Interface chemistry of a minibinder against an RND transporter

The target was an RND transporter from Hyphomicrobiales, possibly a single domain of it, with the sequence: MKTVGKLFAALALAVSATTFALPAQAAEFTKGVVKKIDTKAKKVTIDHEDLKNLDMPAMTMVFRVGDDAVLAKLKEGAAIEFVADRVKGKLTVTEVK

The starting design was an 89-residue minibinder: SMSPAEIARERDELLEDVKEAIRISKSLLPYLNKMNRNDLKMIIDDLQDLEKKLEEFEGDEAVLLDIDTQFEITMMNFFFLMGKVARQA

The predicted pose of the binder on its target:
Amino acid sequence: MKTVGKLFAALALAVSATTFALPAQAAEFTKGVVKKIDTKAKKVTIDHEDLKNLDMPAMTMVFRVGDDAVLAKLKEGAAIEFVADRVKGKLTVTEVK
Amino acid sequence: SMSPAEIARERDELLEDVKEAIRISKSLLPYLNKMNRNDLKMIIDDLQDLEKKLEEFEGDEAVLLDIDTQFEITMMNFFFLMGKVARQA
């Protein structure tokens, strides 16, 4: 519990940088395991394989879910294939098989 | 298993850690570009949800452990973002 919180104090300040738009890529489904669903907040925590479209390595990440139909497909503990992207700047699960 | 007194102490310590993480995260917002600031705002929102769950906490050890796990995941998300920010600088 306490170790993660105490490591937080070693923050690096960053100066804003110009971002370049990445080339558009076809959506690919990524494998992951649903760790936690917060239905009130419409958030899902997924332990996922590489998300190349977001330049994210395999990790556990908290995503938003804006579409109730997508949220309804998710169950805690399930292995899924999903698409994630930025929707209005927010990391969002947009599609689940 | 934890005694009720141990649970209350651990909850208080976790709540203090979450509040500190929020304070530090908010202090970083002015230094980030728009995309990274939006990512940090998502993390702050996640931390604030955990703060609320801890404030409403009713003493269940399993609930406390779940909140702690989500805080660890959220802090890993924070460190991943900071690493990304550092590589862009």

All structures and effects on binding described here were computed, and none was measured.

The first trial combined Y31L, F78M and M82W, and the variant was predicted to bind far less strongly than the starting design. Binder Tyr31 had rested against target Leu13, and binder Phe78 against target Phe8 and Leu11, while binder Met82 only grazed Leu11. No reliable complex emerged, so the loss could not be assigned to any one of these hydrophobic substitutions.

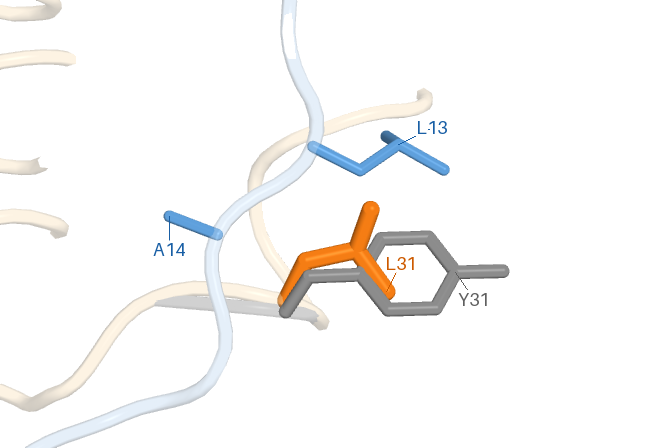
Y31L overlaid on the earlier pose, with the old side chain in gray, the new in orange, and target Leu13 and Ala14 in blue. Each close-up shows one of several predicted models, with close polar atoms joined by dashes; the discussion ignores those that don't recur across predictions.

Adding M35E was expected to make binding tighter. In the binder's second helix, Met35 had lain against target Arg86. Glutamate kept that contact and added a salt bridge, the likely source of the gain, while binder Asp46 came to touch target Val62. This variant became the current lead.

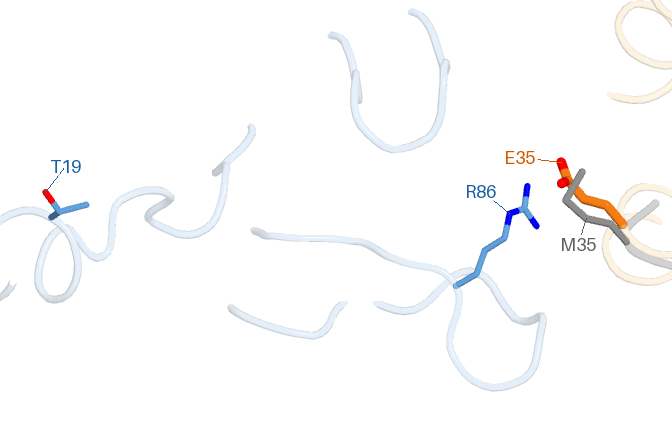
M35E with target Thr19 and Arg86.

The next trial evaluated M42Q, F57N and G83A, which gave a far looser binder in the prediction. Binder Met42 had made a backbone hydrogen bond to target Arg64 and nestled among Arg64, Lys90 and Leu91. Binder Phe57, in a loop, and Gly83, in the third helix, had no lasting target contacts. The variant could not be placed with confidence, leaving the cause unresolved.

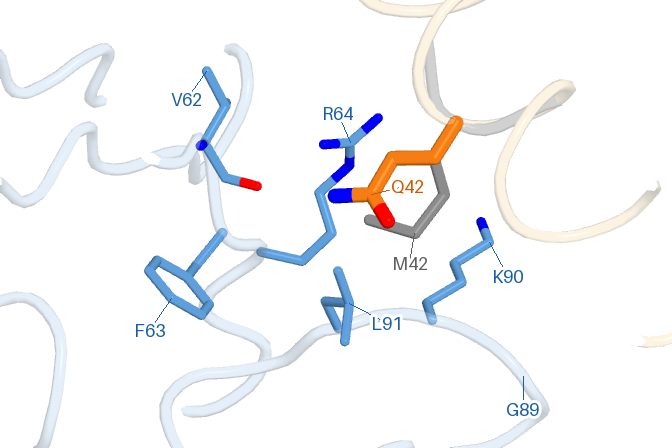
M42Q overlaid on the earlier pose, with target Arg64, Lys90 and Leu91.

Variant D46A showed a large loss in computed affinity. From the second helix, binder Asp46 had formed salt bridges with target Lys43 and Arg64 and touched Val62. Alanine gave no dependable pose, suggesting that a carboxylate between these basic side chains anchored the interface.

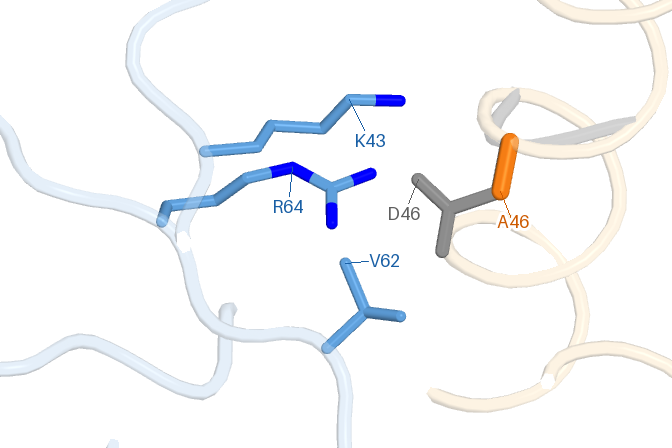
D46A overlaid on the earlier pose, with target Lys43, Val62 and Arg64.

With N38T, K53N and N77V, the binder was predicted to grip the target far worse. Binder Asn38 had only brushed target Gly89, but binder Lys53 had paired with target Asp38, and binder Asn77 had hydrogen-bonded to the backbone of target Thr60 and Val62. Asparagine lacks lysine's charge and valine's side chain cannot hydrogen-bond, so either loss may have mattered, though no trustworthy complex remained to inspect.

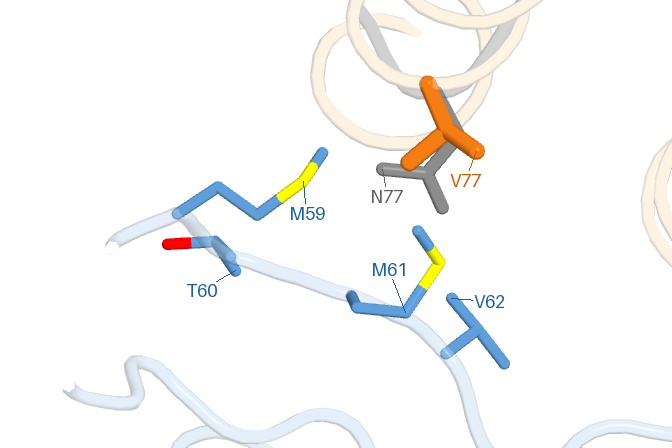
N77V overlaid on the earlier pose, with target Thr60, Met61 and Val62.

The N38D variant seemed, by computation, to bind more strongly than the current lead. Like the asparagine before it, binder Asp38 only skimmed target Gly89, and although the pose shifted, the contacts did not explain the gain. A negative charge may have suited this lysine- and arginine-rich face of the target. The edit was carried forward.

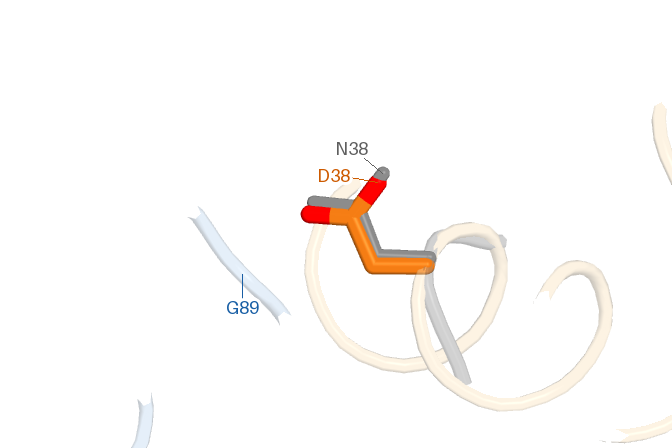
N38D with target Gly89.

Introducing F80L was expected to make binding far weaker. Binder Phe80, in the third helix, had pressed against target Pro57 and Met59, and leucine yielded no reliable pose. Since leucine is also hydrophobic, the site probably needed the size or flat face of an aromatic ring.

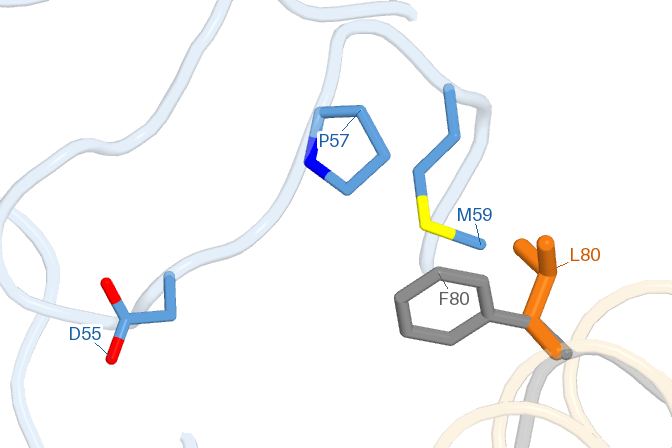
F80L overlaid on the earlier pose, with target Pro57 and Met59.

Evaluated together, M42Q and N77H produced a tighter predicted binder. Binder Gln42 stayed against target Arg64 and Leu91, exchanging the backbone hydrogen bond to Arg64 for bonds to the backbone of Val62 and Leu91. Binder His77 still touched target Met61 but lost the asparagine's hydrogen bonds. In the shifted pose, binder Asp45 paired with target Lys90, and binder Asp46 left target Val62. The glutamine's amide was a plausible contributor, but neither edit was isolated. Both entered the current lead.

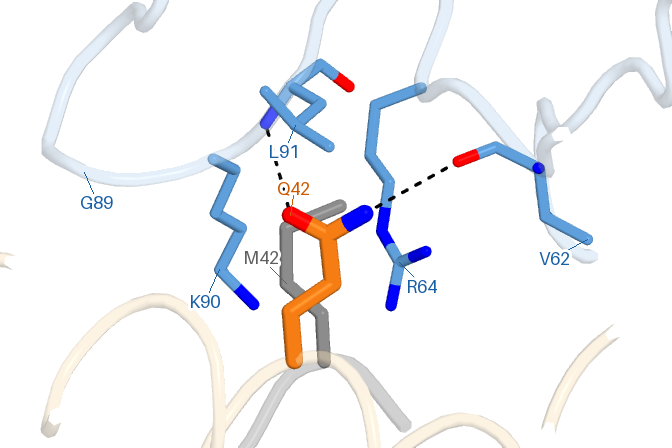
M42Q with target Val62, Arg64 and Leu91.

The variant carrying M76G and H77N showed a loss in computed affinity. Binder Asn77 regained its bonds to the backbone of target Thr60 and Val62, and binder Asp46 again touched Val62, while binder Gly76 lost methionine's faint contact with target Met59. Glycine may have destabilized the third helix enough to outweigh the restored bonds.

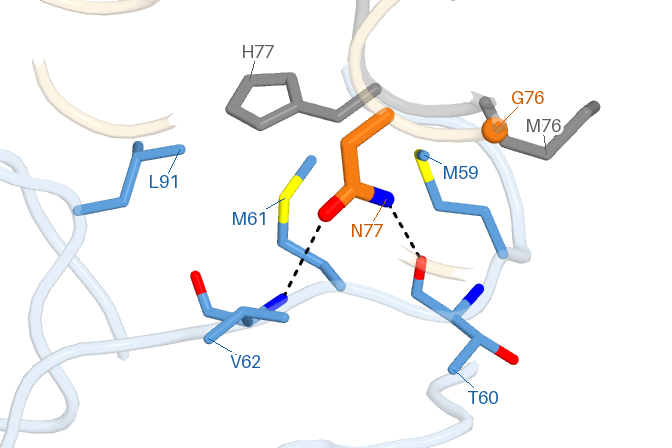
H77N and M76G with target Met59, Thr60, Met61 and Val62.

With T69E, the modelled grip was about the same. Binder Thr69 had no persistent partner, whereas glutamate formed a salt bridge with target Lys35. Such a pair may barely repay the cost of shedding water, and the edit was not kept.

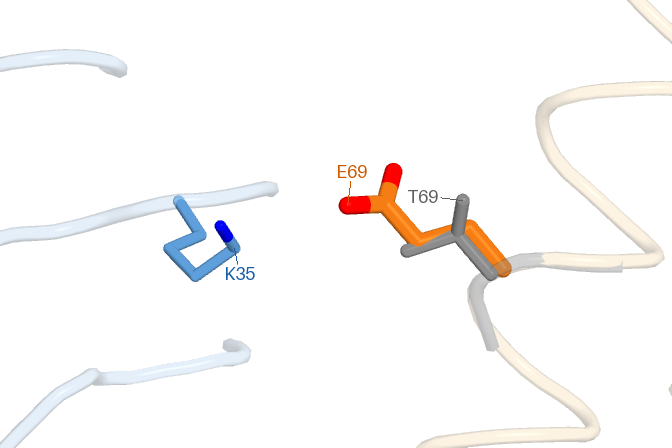
T69E with target Lys35.

The variant with M76I and H77Y was predicted to bind less strongly than the current lead. Binder Ile76, like methionine, only grazed target Met59. Binder Tyr77 reached beyond target Met61 to Met59 and Leu91, but binder Ile73 lost target Thr45 and binder Phe80 lost Met59. The larger ring may have gained its contacts by displacing its neighbours.

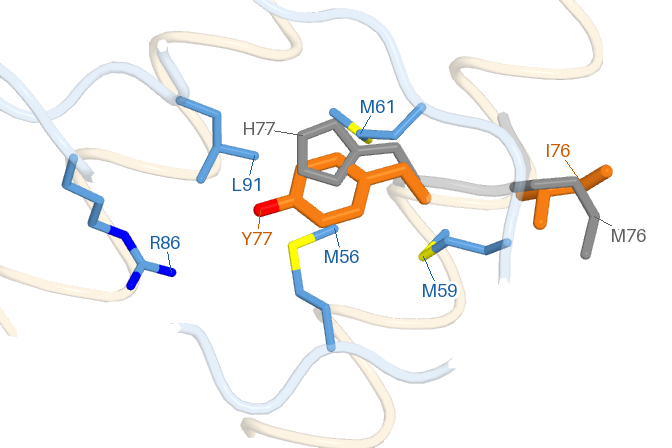
H77Y and M76I with target Met59, Met61 and Leu91.

Adding D49A and D66E was expected to weaken binding greatly. Binder Asp49 and Asp66 had formed salt bridges with target Lys43 and Lys36, respectively, and the variant had no credible pose. One edit removed a charge and the other lengthened its reach, so either could have been responsible.

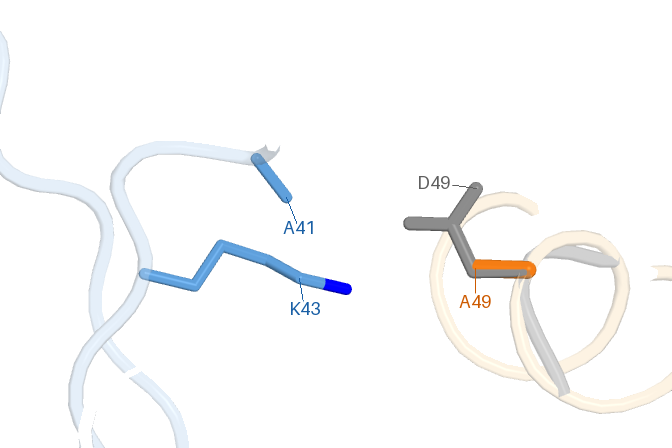
D49A overlaid on the earlier pose, with target Ala41 and Lys43.

The following trial examined D49L alone, and the modelled binder was far looser. Leucine still lay against target Lys43, but the salt bridge was gone. Hydrophobic contact apparently could not replace the charge, which also fitted the preceding result.

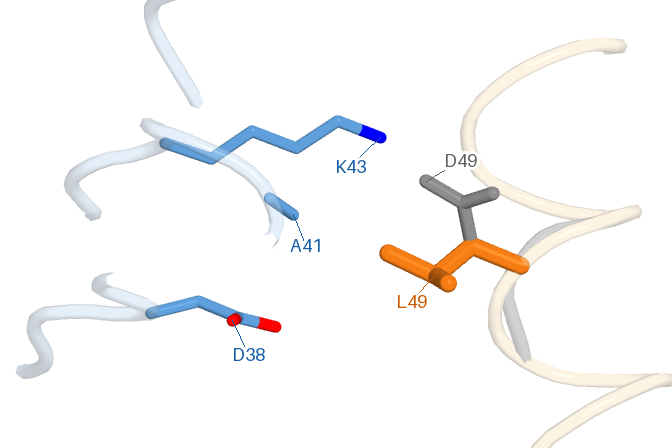
D49L with target Asp38, Ala41 and Lys43, the old binder overlaid on the new pose.

The variant combining D68E, H77N and F80W showed a gain in computed affinity. Binder Trp80 kept phenylalanine's contacts with target Met56, Pro57 and Met59 and extended to Met61 and Leu91. Binder Asn77 recovered its bonds to the target backbone, and binder Glu68 newly brushed target Met1 and Lys2. As the pose shifted, binder Gln42 gained a backbone hydrogen bond to target Arg64 and binder Asp46 returned to target Val62, while binder Asp45 lost target Lys90. A benefit from the broader ring would agree with the leucine result, although it was not tested alone. All three edits were carried forward.

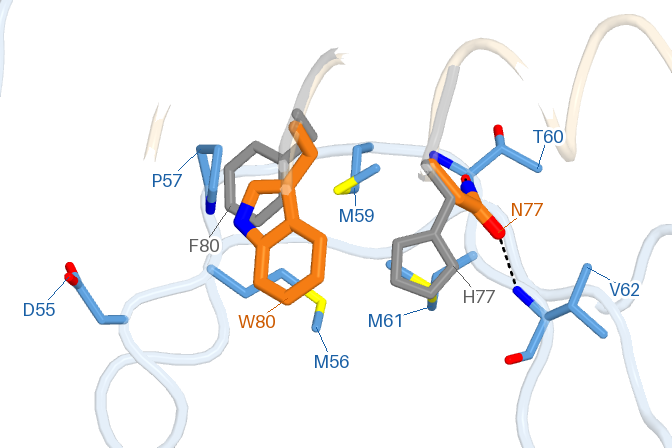
F80W and H77N with target Met56, Pro57 and Met59 to Val62, the old binder overlaid on the new pose.

With E13V, E20W and Q70L, the binder was predicted to grip about as well as the current lead, which was retained. Binder positions 13 and 20, in the first helix, had no steady target contact before or after. Binder Leu70 stayed against target Lys36 but lost glutamine's hydrogen bond to target Thr45, which therefore appeared dispensable in this combination.

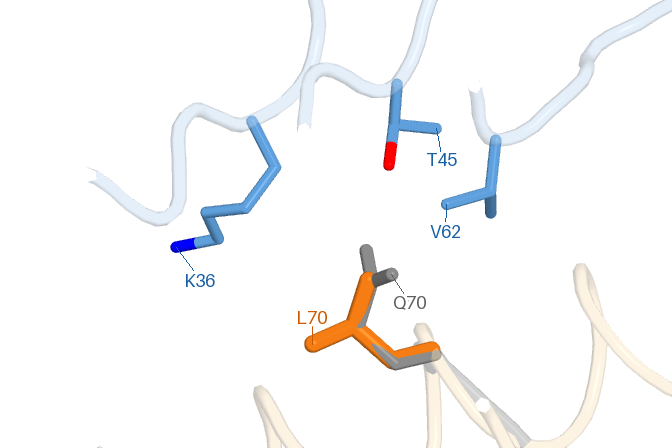
Q70L with target Lys36, Thr45 and Val62.

The variant with K34Q and K52D seemed, in the computation, to bind about as strongly as the current lead. The pose shifted, but neither second-helix position engaged the target in either form. Making the binder more negative at these sites apparently offered little, and the edits were dropped.

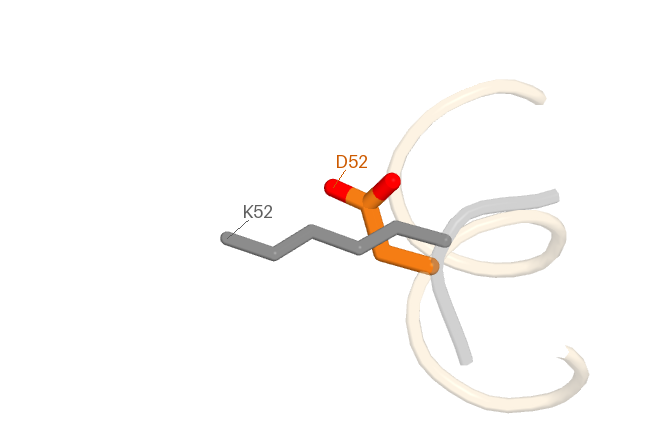
K52D, with no target residue close enough to be drawn.

Adding D45E and E72T was expected to leave binding about the same. Binder Glu45 kept the salt bridge to target Arg64 and added one to Lys90, while binder Thr72 lost glutamate's contact with target Val4. The effects may have cancelled or both been small, and neither edit was kept.

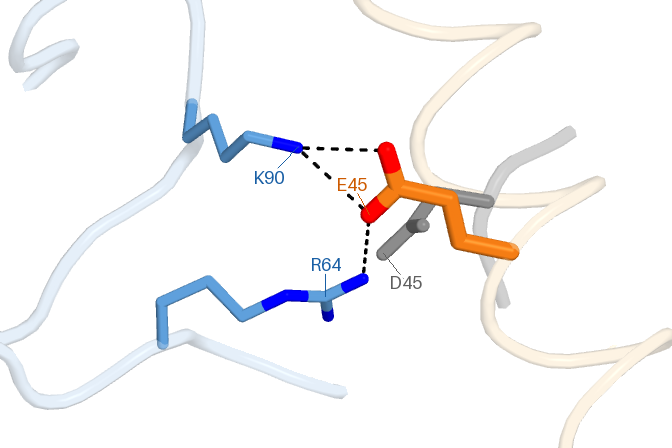
D45E with target Arg64 and Lys90.

When D38N, I67R and E68D were evaluated, the result was a looser predicted binder. Binder Asn38 still touched target Gly89 but lacked the charge, and binder Asp68 lost the faint contacts with target Met1 and Lys2. Where binder Ile67 had made no steady contact, arginine placed a positive charge near target Lys36. Repulsion and the reversal of N38D were both plausible causes.

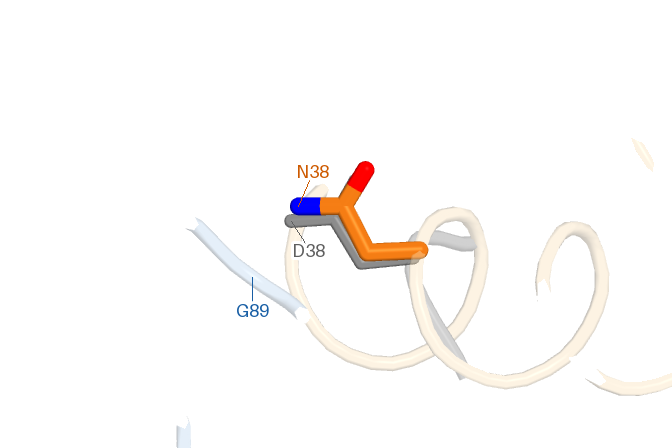
D38N with target Gly89.

The best design thus carried M35E, N38D, M42Q, D68E and F80W, with Asn77 restored, and was predicted to bind far better than the start, with a confidently modelled interface. Its sequence was: SMSPAEIARERDELLEDVKEAIRISKSLLPYLNKENRDDLKQIIDDLQDLEKKLEEFEGDEAVLLDIETQFEITMMNFFWLMGKVARQA

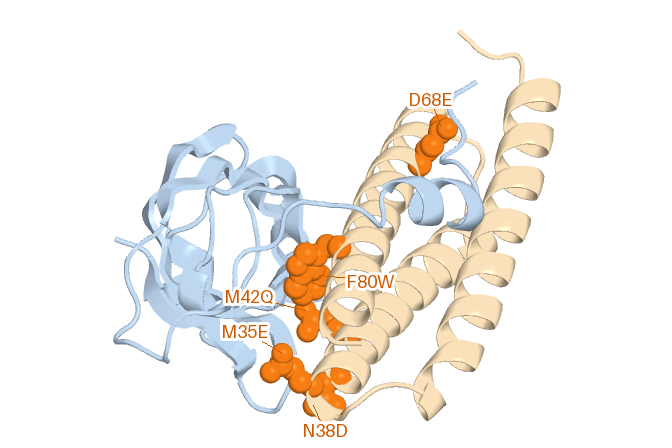
The final complex, with the target in pale blue, the binder in pale orange and side chains that differ from the start as orange spheres.

The predictions favored an acidic second helix facing the target's basic side chains: binder Glu35 at target Arg86, binder Asp46 between target Lys43 and Arg64, and binder Asp49 at Lys43, with a further aspartate at binder position 38. They also favored a large aromatic at binder position 80, against the target's methionines and Pro57. The best design used amides at binder positions 42 and 77 to bond with the target backbone, although neither was isolated and histidine was accommodated at 77. The clearest changes to avoid were removing the charge at binder position 46 or 49 and replacing the ring at 80 with leucine. Combined edits argued less firmly against glycine at binder position 76, valine or tyrosine at 77, and a positive charge beside target Lys36.